A phenylalanine near the target's N terminus sits in a cluster of antibody side chains, with the heavy and light chains meeting around its ring. The target is a SecDF P1 head subdomain-containing protein from Mycobacteriaceae, possibly just one domain of it, and the binder is an antibody Fv. Every structure and outcome here is a computed view of the interface, and none comes from an experiment.

Target sequence: MVHRFSARGAAAWLGSAGLLAAALCGCQQAHKPAPPTSSTTAPPGTTAPPPPPPPVVKIAPLPVRPVTKSQPTTPAVKCPATDPNAPVKPTDALTTCDIGRTTVYTLGPETTQLGLLRVDPPKALTADYYELTLVLDPPSAAAWAAFTGAHLQDHVAFLRDNMVLEAPIIEQPATSGRIVLTTQTAQSAAQLAQLVGRPG

Starting antibody: VH: EVQLLESGGGLVQPGGSLRLSCAASGFKFSNYDMSWVRQAPGKGLEWVSAIGEFSDETYYADSVKGRFTISRDNSKNTLYLQMNSLRDEDTAVYYCAKFSQHGHSLFFSDWGQGTLVTVSS VL: DIQMTQSPSSLSASVGDRVTITCQASQDISIFLNWYQQRPGKAPKLLIFEASKLQTGVPSRFSGSGSGTDFTFTISSLQPEDIATYYCQQSYELPFTFGQGTKLEIK

Co-folded model of the target and the binder:
Amino acid sequence: MVHRFSARGAAAWLGSAGLLAAALCGCQQAHKPAPPTSSTTAPPGTTAPPPPPPPVVKIAPLPVRPVTKSQPTTPAVKCPATDPNAPVKPTDALTTCDIGRTTVYTLGPETTQLGLLRVDPPKALTADYYELTLVLDPPSAAAWAAFTGAHLQDHVAFLRDNMVLEAPIIEQPATSGRIVLTTQTAQSAAQLAQLVGRPG
Amino acid sequence: EVQLLESGGGLVQPGGSLRLSCAASGFKFSNYDMSWVRQAPGKGLEWVSAIGEFSDETYYADSVKGRFTISRDNSKNTLYLQMNSLRDEDTAVYYCAKFSQHGHSLFFSDWGQGTLVTVSS
Amino acid sequence: DIQMTQSPSSLSASVGDRVTITCQASQDISIFLNWYQQRPGKAPKLLIFEASKLQTGVPSRFSGSGSGTDFTFTISSLQPEDIATYYCQQSYELPFTFGQGTKLEIK
């Protein structure tokens, strides 16, 4: 079992959730995507109407919850079962695991949900360390900057399907409009990108 | 503004015991993992022990395992190291250190000034 | 345990010189390497984490690079206040281990 003081366990989703990416990319100004201009920039063909634009797929918002406790999974400390007949509300506390099922988290109610413009393709920093960049929409970027500035040194978690994606401590205000997740294989990076980018 | 202040060092005979304390301020102590790192006179740095933010995980260097116990009291913002069965090779300045992380990287972001433990017969 | 070997063990340089210190790990540690400065009689201070990332408040003349087993620490223009011993440290796995240190003096 990978313990929280080992970066080695982060190499596979099987062994890592306790050592987390700084979710906060505070050192680079995010390149704002141009707002989608509803420009119908069809070639000038004067005889036929332009084709309709392709549908825009909206990414599901990213919930954020405070971490009140964490502990490694063991044979005696297991990930909680999900009850589909009693779904956990945003206003409820939540006890759940990370995706890798290596850590059990006790989480408070949702503090916010973050809207995403896109999830960039995974980027290899080295052969065994990958970044996944989540680009926040402008209202969420502003809200997240304000929240992180007011909650320095708070322990928070990002979730999908009530599973913890990462649970960083806020070390500085997040003003870039981006959240960076990390993992240690190309396969786990692709799986995380697919999960985070799920349509809402 | 992170401050870590060690105390409890001193002169002790081999086989003796000491309890080190580290008073923390300027950060939310209960949200951070903590560590002890030591430095023998004229020598390099040696990691001694680490403790998780919730006190549910403790780790020790082999040289101190079974003799030293790391603990914390989050209500007092204080880290402790109970050192038993002390040996001459335990003579060192003991530093309290705060972890921070970025991604999967852990590092000692802040250090105290250290407290000297001398084990001498 | 992962052994960290620094080179050189000591060096003297003049103000304004470019100084380079190397650190070699006994196994692949990816990018999980940190650099610390310890001025005489003082506690260590973090300069660089994650091989190349500069800690807040650290002057830009300090830099780090490398991955795997071979890492480099550079001072682009040595200043008088940079007299210190420099340590690399791996954070890839327990026990965390430090290089033996590099003592830097001004000529």

The prefixes H: and L: mark the antibody's heavy and light chains, and residues without a prefix belong to the target. Numbering is sequential along each chain and follows no antibody scheme.

The phenylalanine is F5, surrounded by H:D33, H:A50, H:Y59, H:F99, H:L106, L:L94 and L:F96. Elsewhere, CDR-H1 lies along Q153, D154, I169 and E171, CDR-H2 covers the strand from T68 to P72, and CDR-H3 and CDR-L1 meet at Y129. Each candidate makes one swap in the working design, the best so far, and is compared with it. The starting antibody holds that role first.

L:I31T, in CDR-L1, is predicted to destabilize the complex severely. The isoleucine rests against T126 and Y129, whereas the threonine candidate cannot be placed reliably on the target. Threonine keeps the branched shape but is smaller and more polar, so the loss of nonpolar cover for Y129 is a plausible cause. Isoleucine stays.

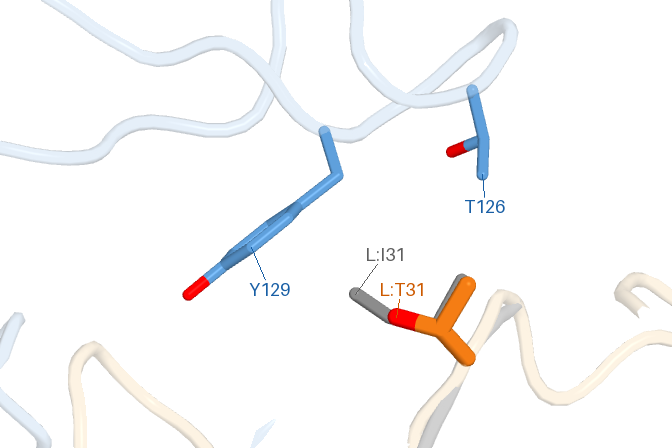
L:I31T, laid onto the earlier design's pose beside T126 and Y129, with the old side chain gray, the new one orange and target residues blue. Only one of the repeated predictions is pictured each time, with dashes for its possible hydrogen bonds; the description keeps to bonds found in a majority of the models.

Next door, L:F32T also lowers the predicted stability, though less drastically. The phenylalanine lies against A7 and Y129, while threonine only grazes A7. The backbone hydrogen bond from H:H104 to Y129 disappears too, as does the contact of H:E57 with P72. The large ring probably helps hold Y129 where CDR-H3 can reach it, and it is retained.

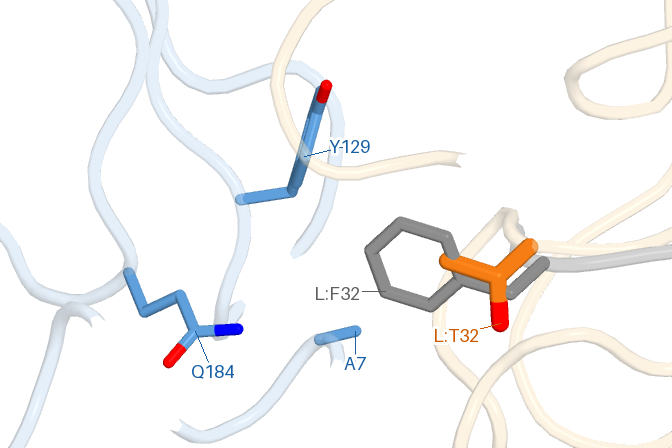
L:F32T with target residues A7, Y129 and Q184.

With H:D33Y, the modelled complex is strongly destabilized. This CDR-H1 aspartate forms a salt bridge with R4 and touches F5, and with tyrosine no dependable binding arrangement emerges. An aromatic ring might seem a good partner for F5, but this one removes a charge pair and adds bulk to a well-filled spot. Either could be responsible, and the swap is dropped.

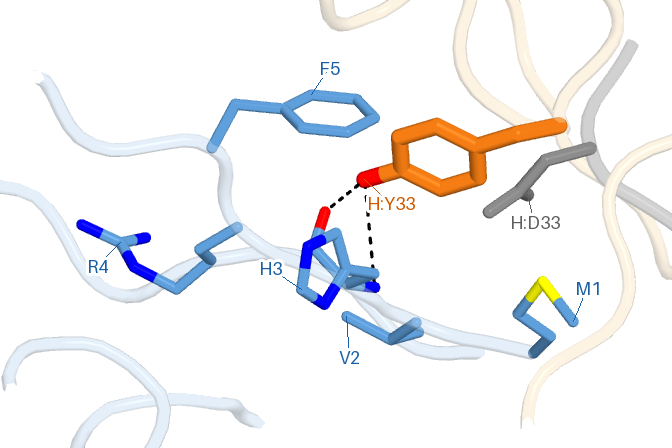
H:D33Y with the target segment from M1 to F5.

H:E57S, in CDR-H2, is predicted to destabilize the complex. Glutamate pairs with R4 and leans on P72, but the short serine merely brushes W13, L14 and P72. H:Y59 and L:L94 also lose touch with the target's H3. Charge and reach vanish together, so this candidate alone cannot say which matters. The working design keeps its glutamate.

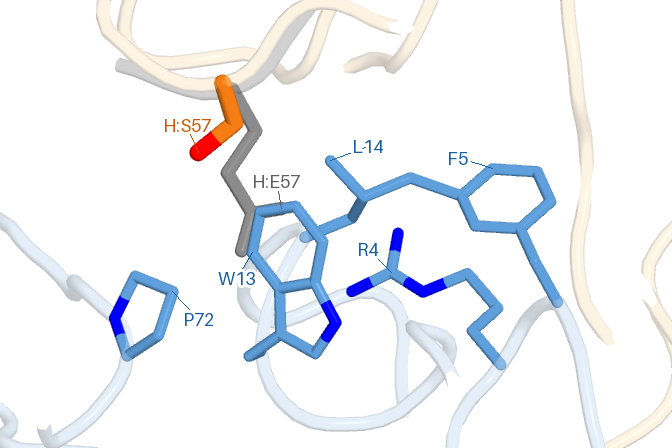
H:E57S with target residues R4, F5, W13, L14 and P72.

L:Y92R is predicted to stabilize the complex. The CDR-L3 tyrosine lies against R8 and makes backbone hydrogen bonds with A7 and R8. Arginine keeps the bond to A7 and forms a new salt bridge with D128. There are costs: it brings a positive charge close to R8, and H:Y59 and L:L94 lose their contacts with the target's H3. The salt bridge seems to outweigh these, perhaps because the light chain previously offered D128 a nearby like charge, L:D28. This candidate becomes the working design.

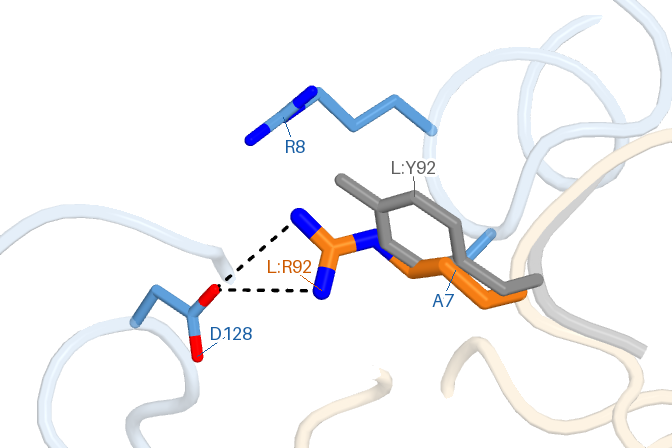
L:Y92R with target residues A7, R8 and D128.

For H:Y32H, the prediction is a steep fall in stability. This CDR-H1 tyrosine spans Q153, I169 and E171 and hydrogen-bonds to E171. The histidine candidate has no trustworthy placement. Although histidine is aromatic and can form hydrogen bonds, it is shorter, and probably cannot cover I169 while reaching E171. Tyrosine remains.

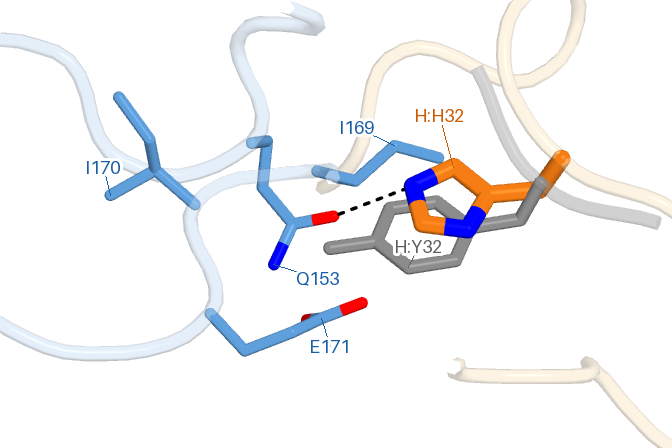
H:Y32H with target residues Q153, I169, I170 and E171.

H:H104N, in CDR-H3, leaves the predicted complex less stable. Histidine makes a backbone hydrogen bond to Y129, lies against Y129, T182 and T183, and hydrogen-bonds to T182. Asparagine preserves the interactions with Y129 but gives up both threonines. It appears to fill too little of this surface, and it is not adopted.

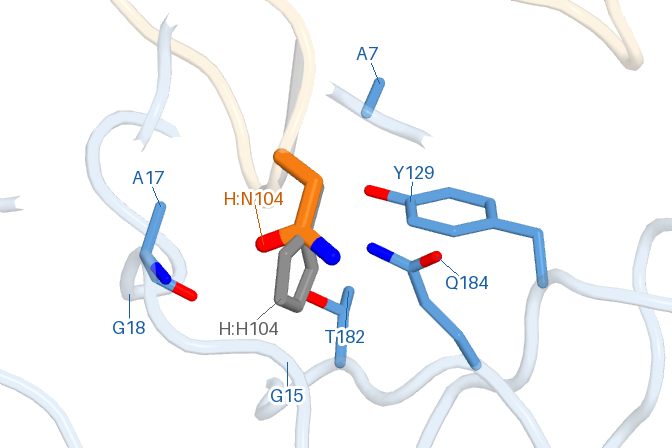
H:H104N with nearby target residues including Y129, T182 and Q184.

H:E57H makes little difference to predicted stability. Histidine gives up the R4 salt bridge but holds on to P72 and adds contact with the target's H3. The antibody resettles, so that H:D33 picks up M1 and V2 while H:A50, H:Y59 and H:F99 lose F5. Taken with the serine result, this suggests that enough size to rest against P72 matters more than negative charge, although the rearrangement blurs the comparison. With no clear gain, glutamate stays.

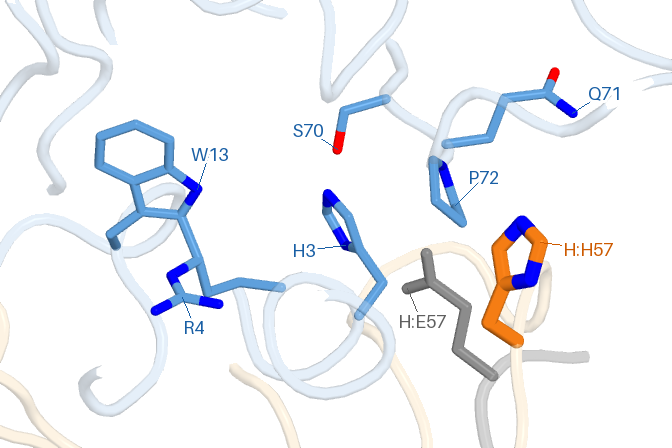
H:E57H with target residues H3, R4, W13 and S70 to P72.

A more stable complex is predicted for H:S100R. The CDR-H3 serine hardly reaches E171, whereas arginine's long side chain settles against it. A positive group suits an acidic neighbor, but no salt bridge appears in the model, so the benefit may come from closer contact and general electrostatic attraction. The swap joins L:Y92R in the working design.

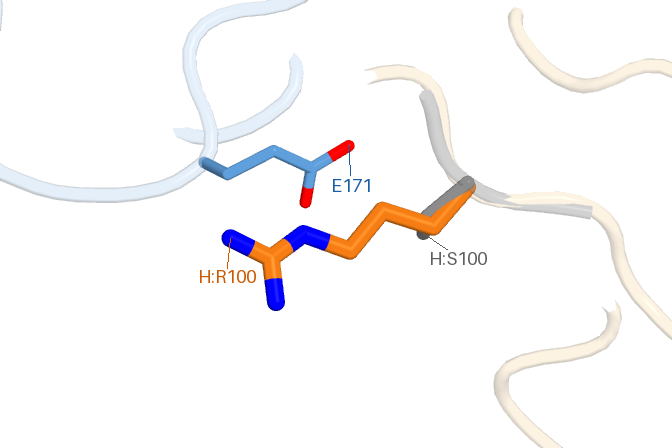
H:S100R with target residue E171.

H:H104L is predicted to stabilize the complex. In the current model, histidine touches W13, Y129 and T182 and hydrogen-bonds to T182. Leucine loses that bond and the W13 contact, keeps the backbone bond to Y129, and spreads across Y129, T182, T183 and Q184. The light chain gains as well: L:S30 hydrogen-bonds to D128, and L:E50 both touches and hydrogen-bonds to Y129.

Leucine and asparagine each lack the T182 hydrogen bond, yet they move the prediction in opposite directions. The likely distinction is that leucine supplies nonpolar surface that fits against the tyrosine ring and the threonines. A polar patch need not call for a polar partner. H:H104L is carried forward.

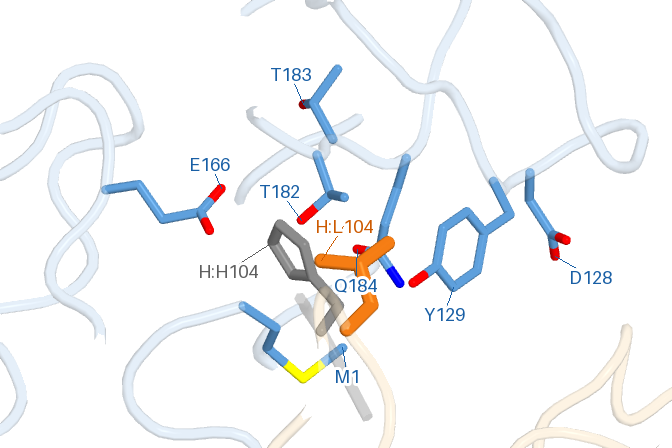
H:H104L with nearby target residues including D128, Y129, T182, T183 and Q184.

Predicted stability holds about level with L:L94H, in CDR-L3. Leucine touches F5, and histidine keeps that contact while adding S6 and a backbone hydrogen bond with F5. The antibody moves on the target, giving H:D33 and H:E57 hydrogen bonds to the backbone of V2 and H3, respectively, but costing H:K28 its bond to the L152 backbone. Extra contacts do not necessarily add up to a better design, and leucine stays.

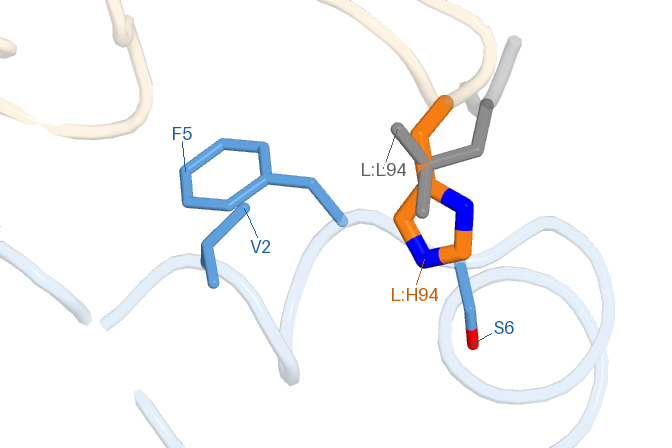
L:L94H with target residues V2, F5 and S6.

H:L106V leaves the modelled stability essentially unchanged. The CDR-H3 leucine lies against R4 and F5, which the shorter valine only skims, and L:R92 again comes close to the like charge of R8. Other side chains around F5 may be enough to absorb this trimming. The working design is unaltered.

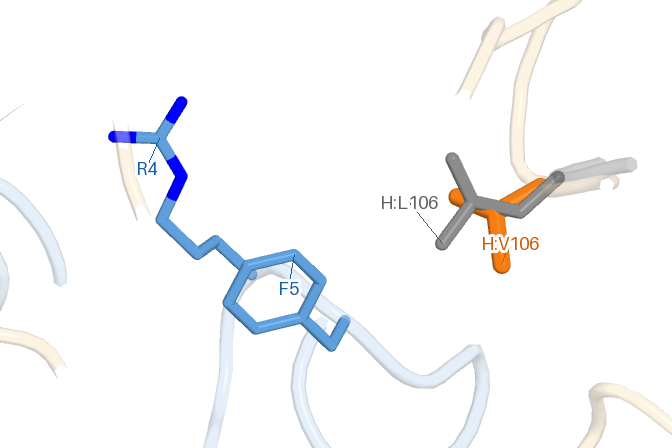
H:L106V with target residues R4 and F5.

H:K28F is predicted to destabilize the complex sharply. This CDR-H1 lysine forms a salt bridge with D154, hydrogen-bonds to the L152 backbone, and lies along Q153, to which its own backbone also bonds. With phenylalanine, the model finds no convincing way to seat the antibody. The ring offers neither a charge nor a side-chain hydrogen bond donor, which probably makes it a poor match for this polar edge. Lysine is kept.

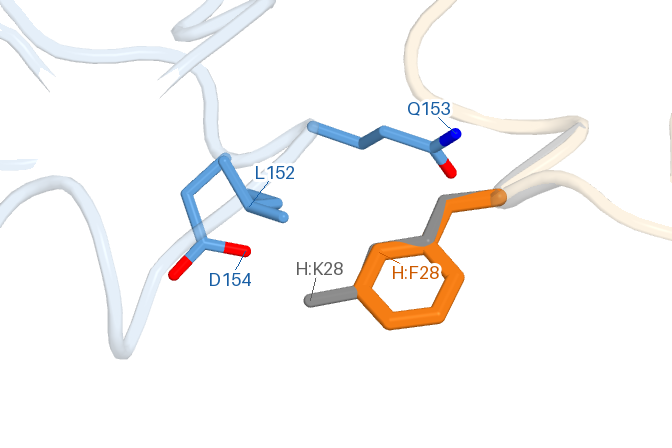
H:K28F, laid onto the earlier design's pose beside target residues L152, Q153 and D154.

A large predicted destabilization follows H:Y32D. Where tyrosine covers Q153, I169 and E171, aspartate makes only glancing contact with M1 and I169. The antibody slides, and H:D33 gains M1 and V2 while H:K28 loses its hold on L152 and Q153. A negative charge near E171 may add to the damage, but histidine also fares badly here, so the shared explanation is probably the loss of tyrosine's long ring and hydroxyl. The swap is discarded.

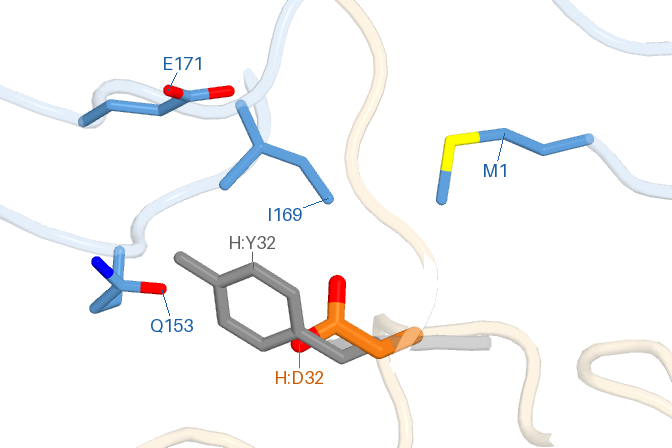
H:Y32D with target residues M1, Q153, I169 and E171.

H:Y59F, in CDR-H2, is close to neutral for predicted stability. Both rings touch F5, and phenylalanine also reaches S6. In an altered binding position, H:D33 gains M1 and H:K28 loses its bond to L152. This tyrosine makes no hydrogen bond to the target, which may be why its hydroxyl is dispensable. Removing it brings no advantage either, so it stays.

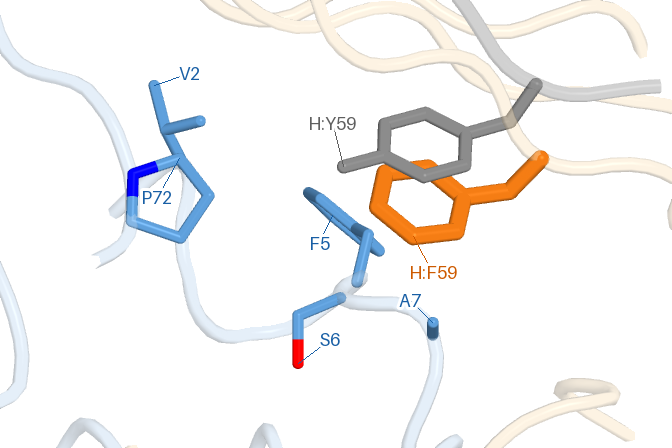
H:Y59F with target residues V2, F5, S6, A7 and P72.

H:G26Q neither stabilizes nor destabilizes the predicted complex appreciably. The CDR-H1 glycine is only just within reach of Q153, and glutamine finds no consistent partner on the target. The position seems too peripheral for the added side chain to help, and glycine remains.

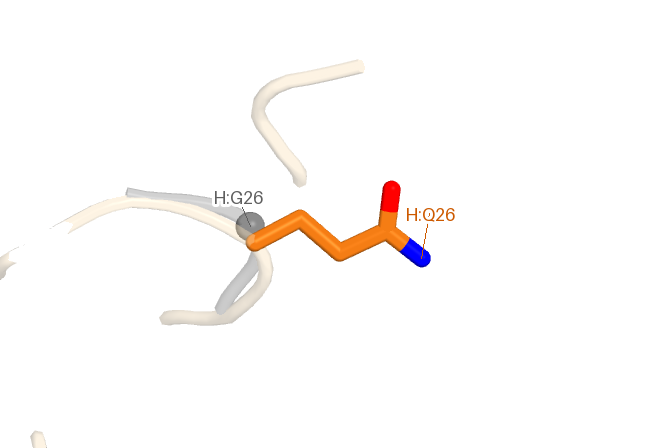
H:G26Q, with no target residue close enough to be drawn.

H:R100H is predicted to destabilize the complex. Histidine touches E171 just as arginine does, while the antibody shifts and gains contacts with the target's V2 and H3 through H:D33 and H:E57. These contacts do not explain the decline. Arginine's advantage over both serine and histidine may lie in its length and dependable positive charge, and it is retained.

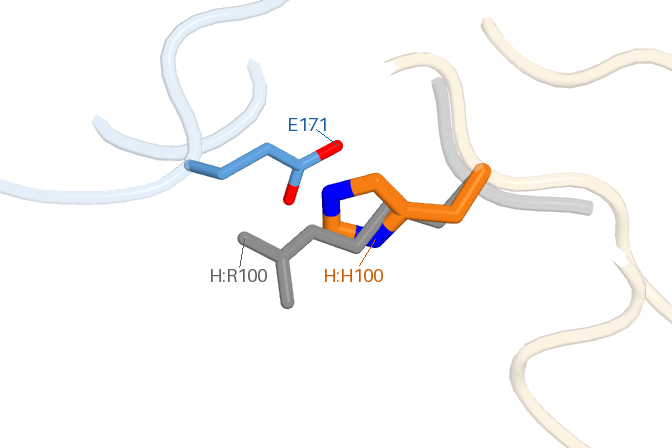
H:R100H with target residue E171.

The best design overall carries L:Y92R/H:S100R/H:H104L. Its complex is predicted to be much more stable than that of the starting antibody, and its interface is modelled with confidence.

Final antibody: VH: EVQLLESGGGLVQPGGSLRLSCAASGFKFSNYDMSWVRQAPGKGLEWVSAIGEFSDETYYADSVKGRFTISRDNSKNTLYLQMNSLRDEDTAVYYCAKFRQHGLSLFFSDWGQGTLVTVSS VL: DIQMTQSPSSLSASVGDRVTITCQASQDISIFLNWYQQRPGKAPKLLIFEASKLQTGVPSRFSGSGSGTDFTFTISSLQPEDIATYYCQQSRELPFTFGQGTKLEIK

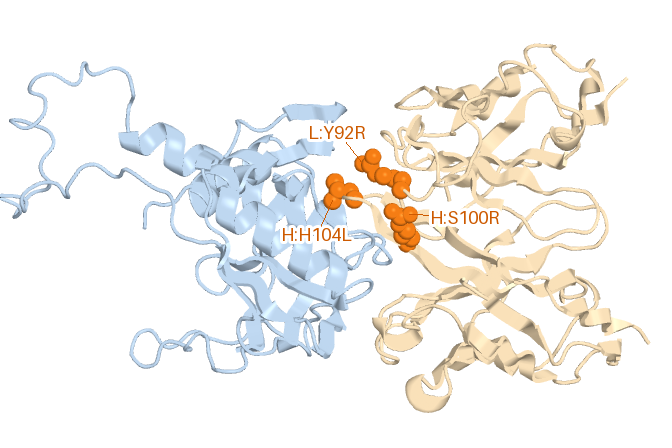
The whole final complex, with the target pale blue, the antibody pale orange and the side chains that differ from the start as orange spheres.

For this target, the predictions favor a CDR-H1 that keeps lysine at H:28 for L152 to D154, tyrosine at H:32 for Q153, I169 and E171, and a small acidic residue at H:33 for R4. Around Y129 they favor substantial nonpolar side chains: isoleucine at L:31, phenylalanine at L:32 and leucine at H:104. Long, positively charged side chains suit the acidic spots, with arginine at L:92 for D128 and at H:100 for E171.

F5 remains enclosed by both chains, but its surroundings tolerate modest changes at H:59, H:106 and L:94. H:57 appears to need enough size to rest against P72, with or without a negative charge. The predictions argue against small polar residues around Y129, bulky aromatics in place of the charges at H:28 and H:33, and shorter substitutes for H:Y32 or H:R100.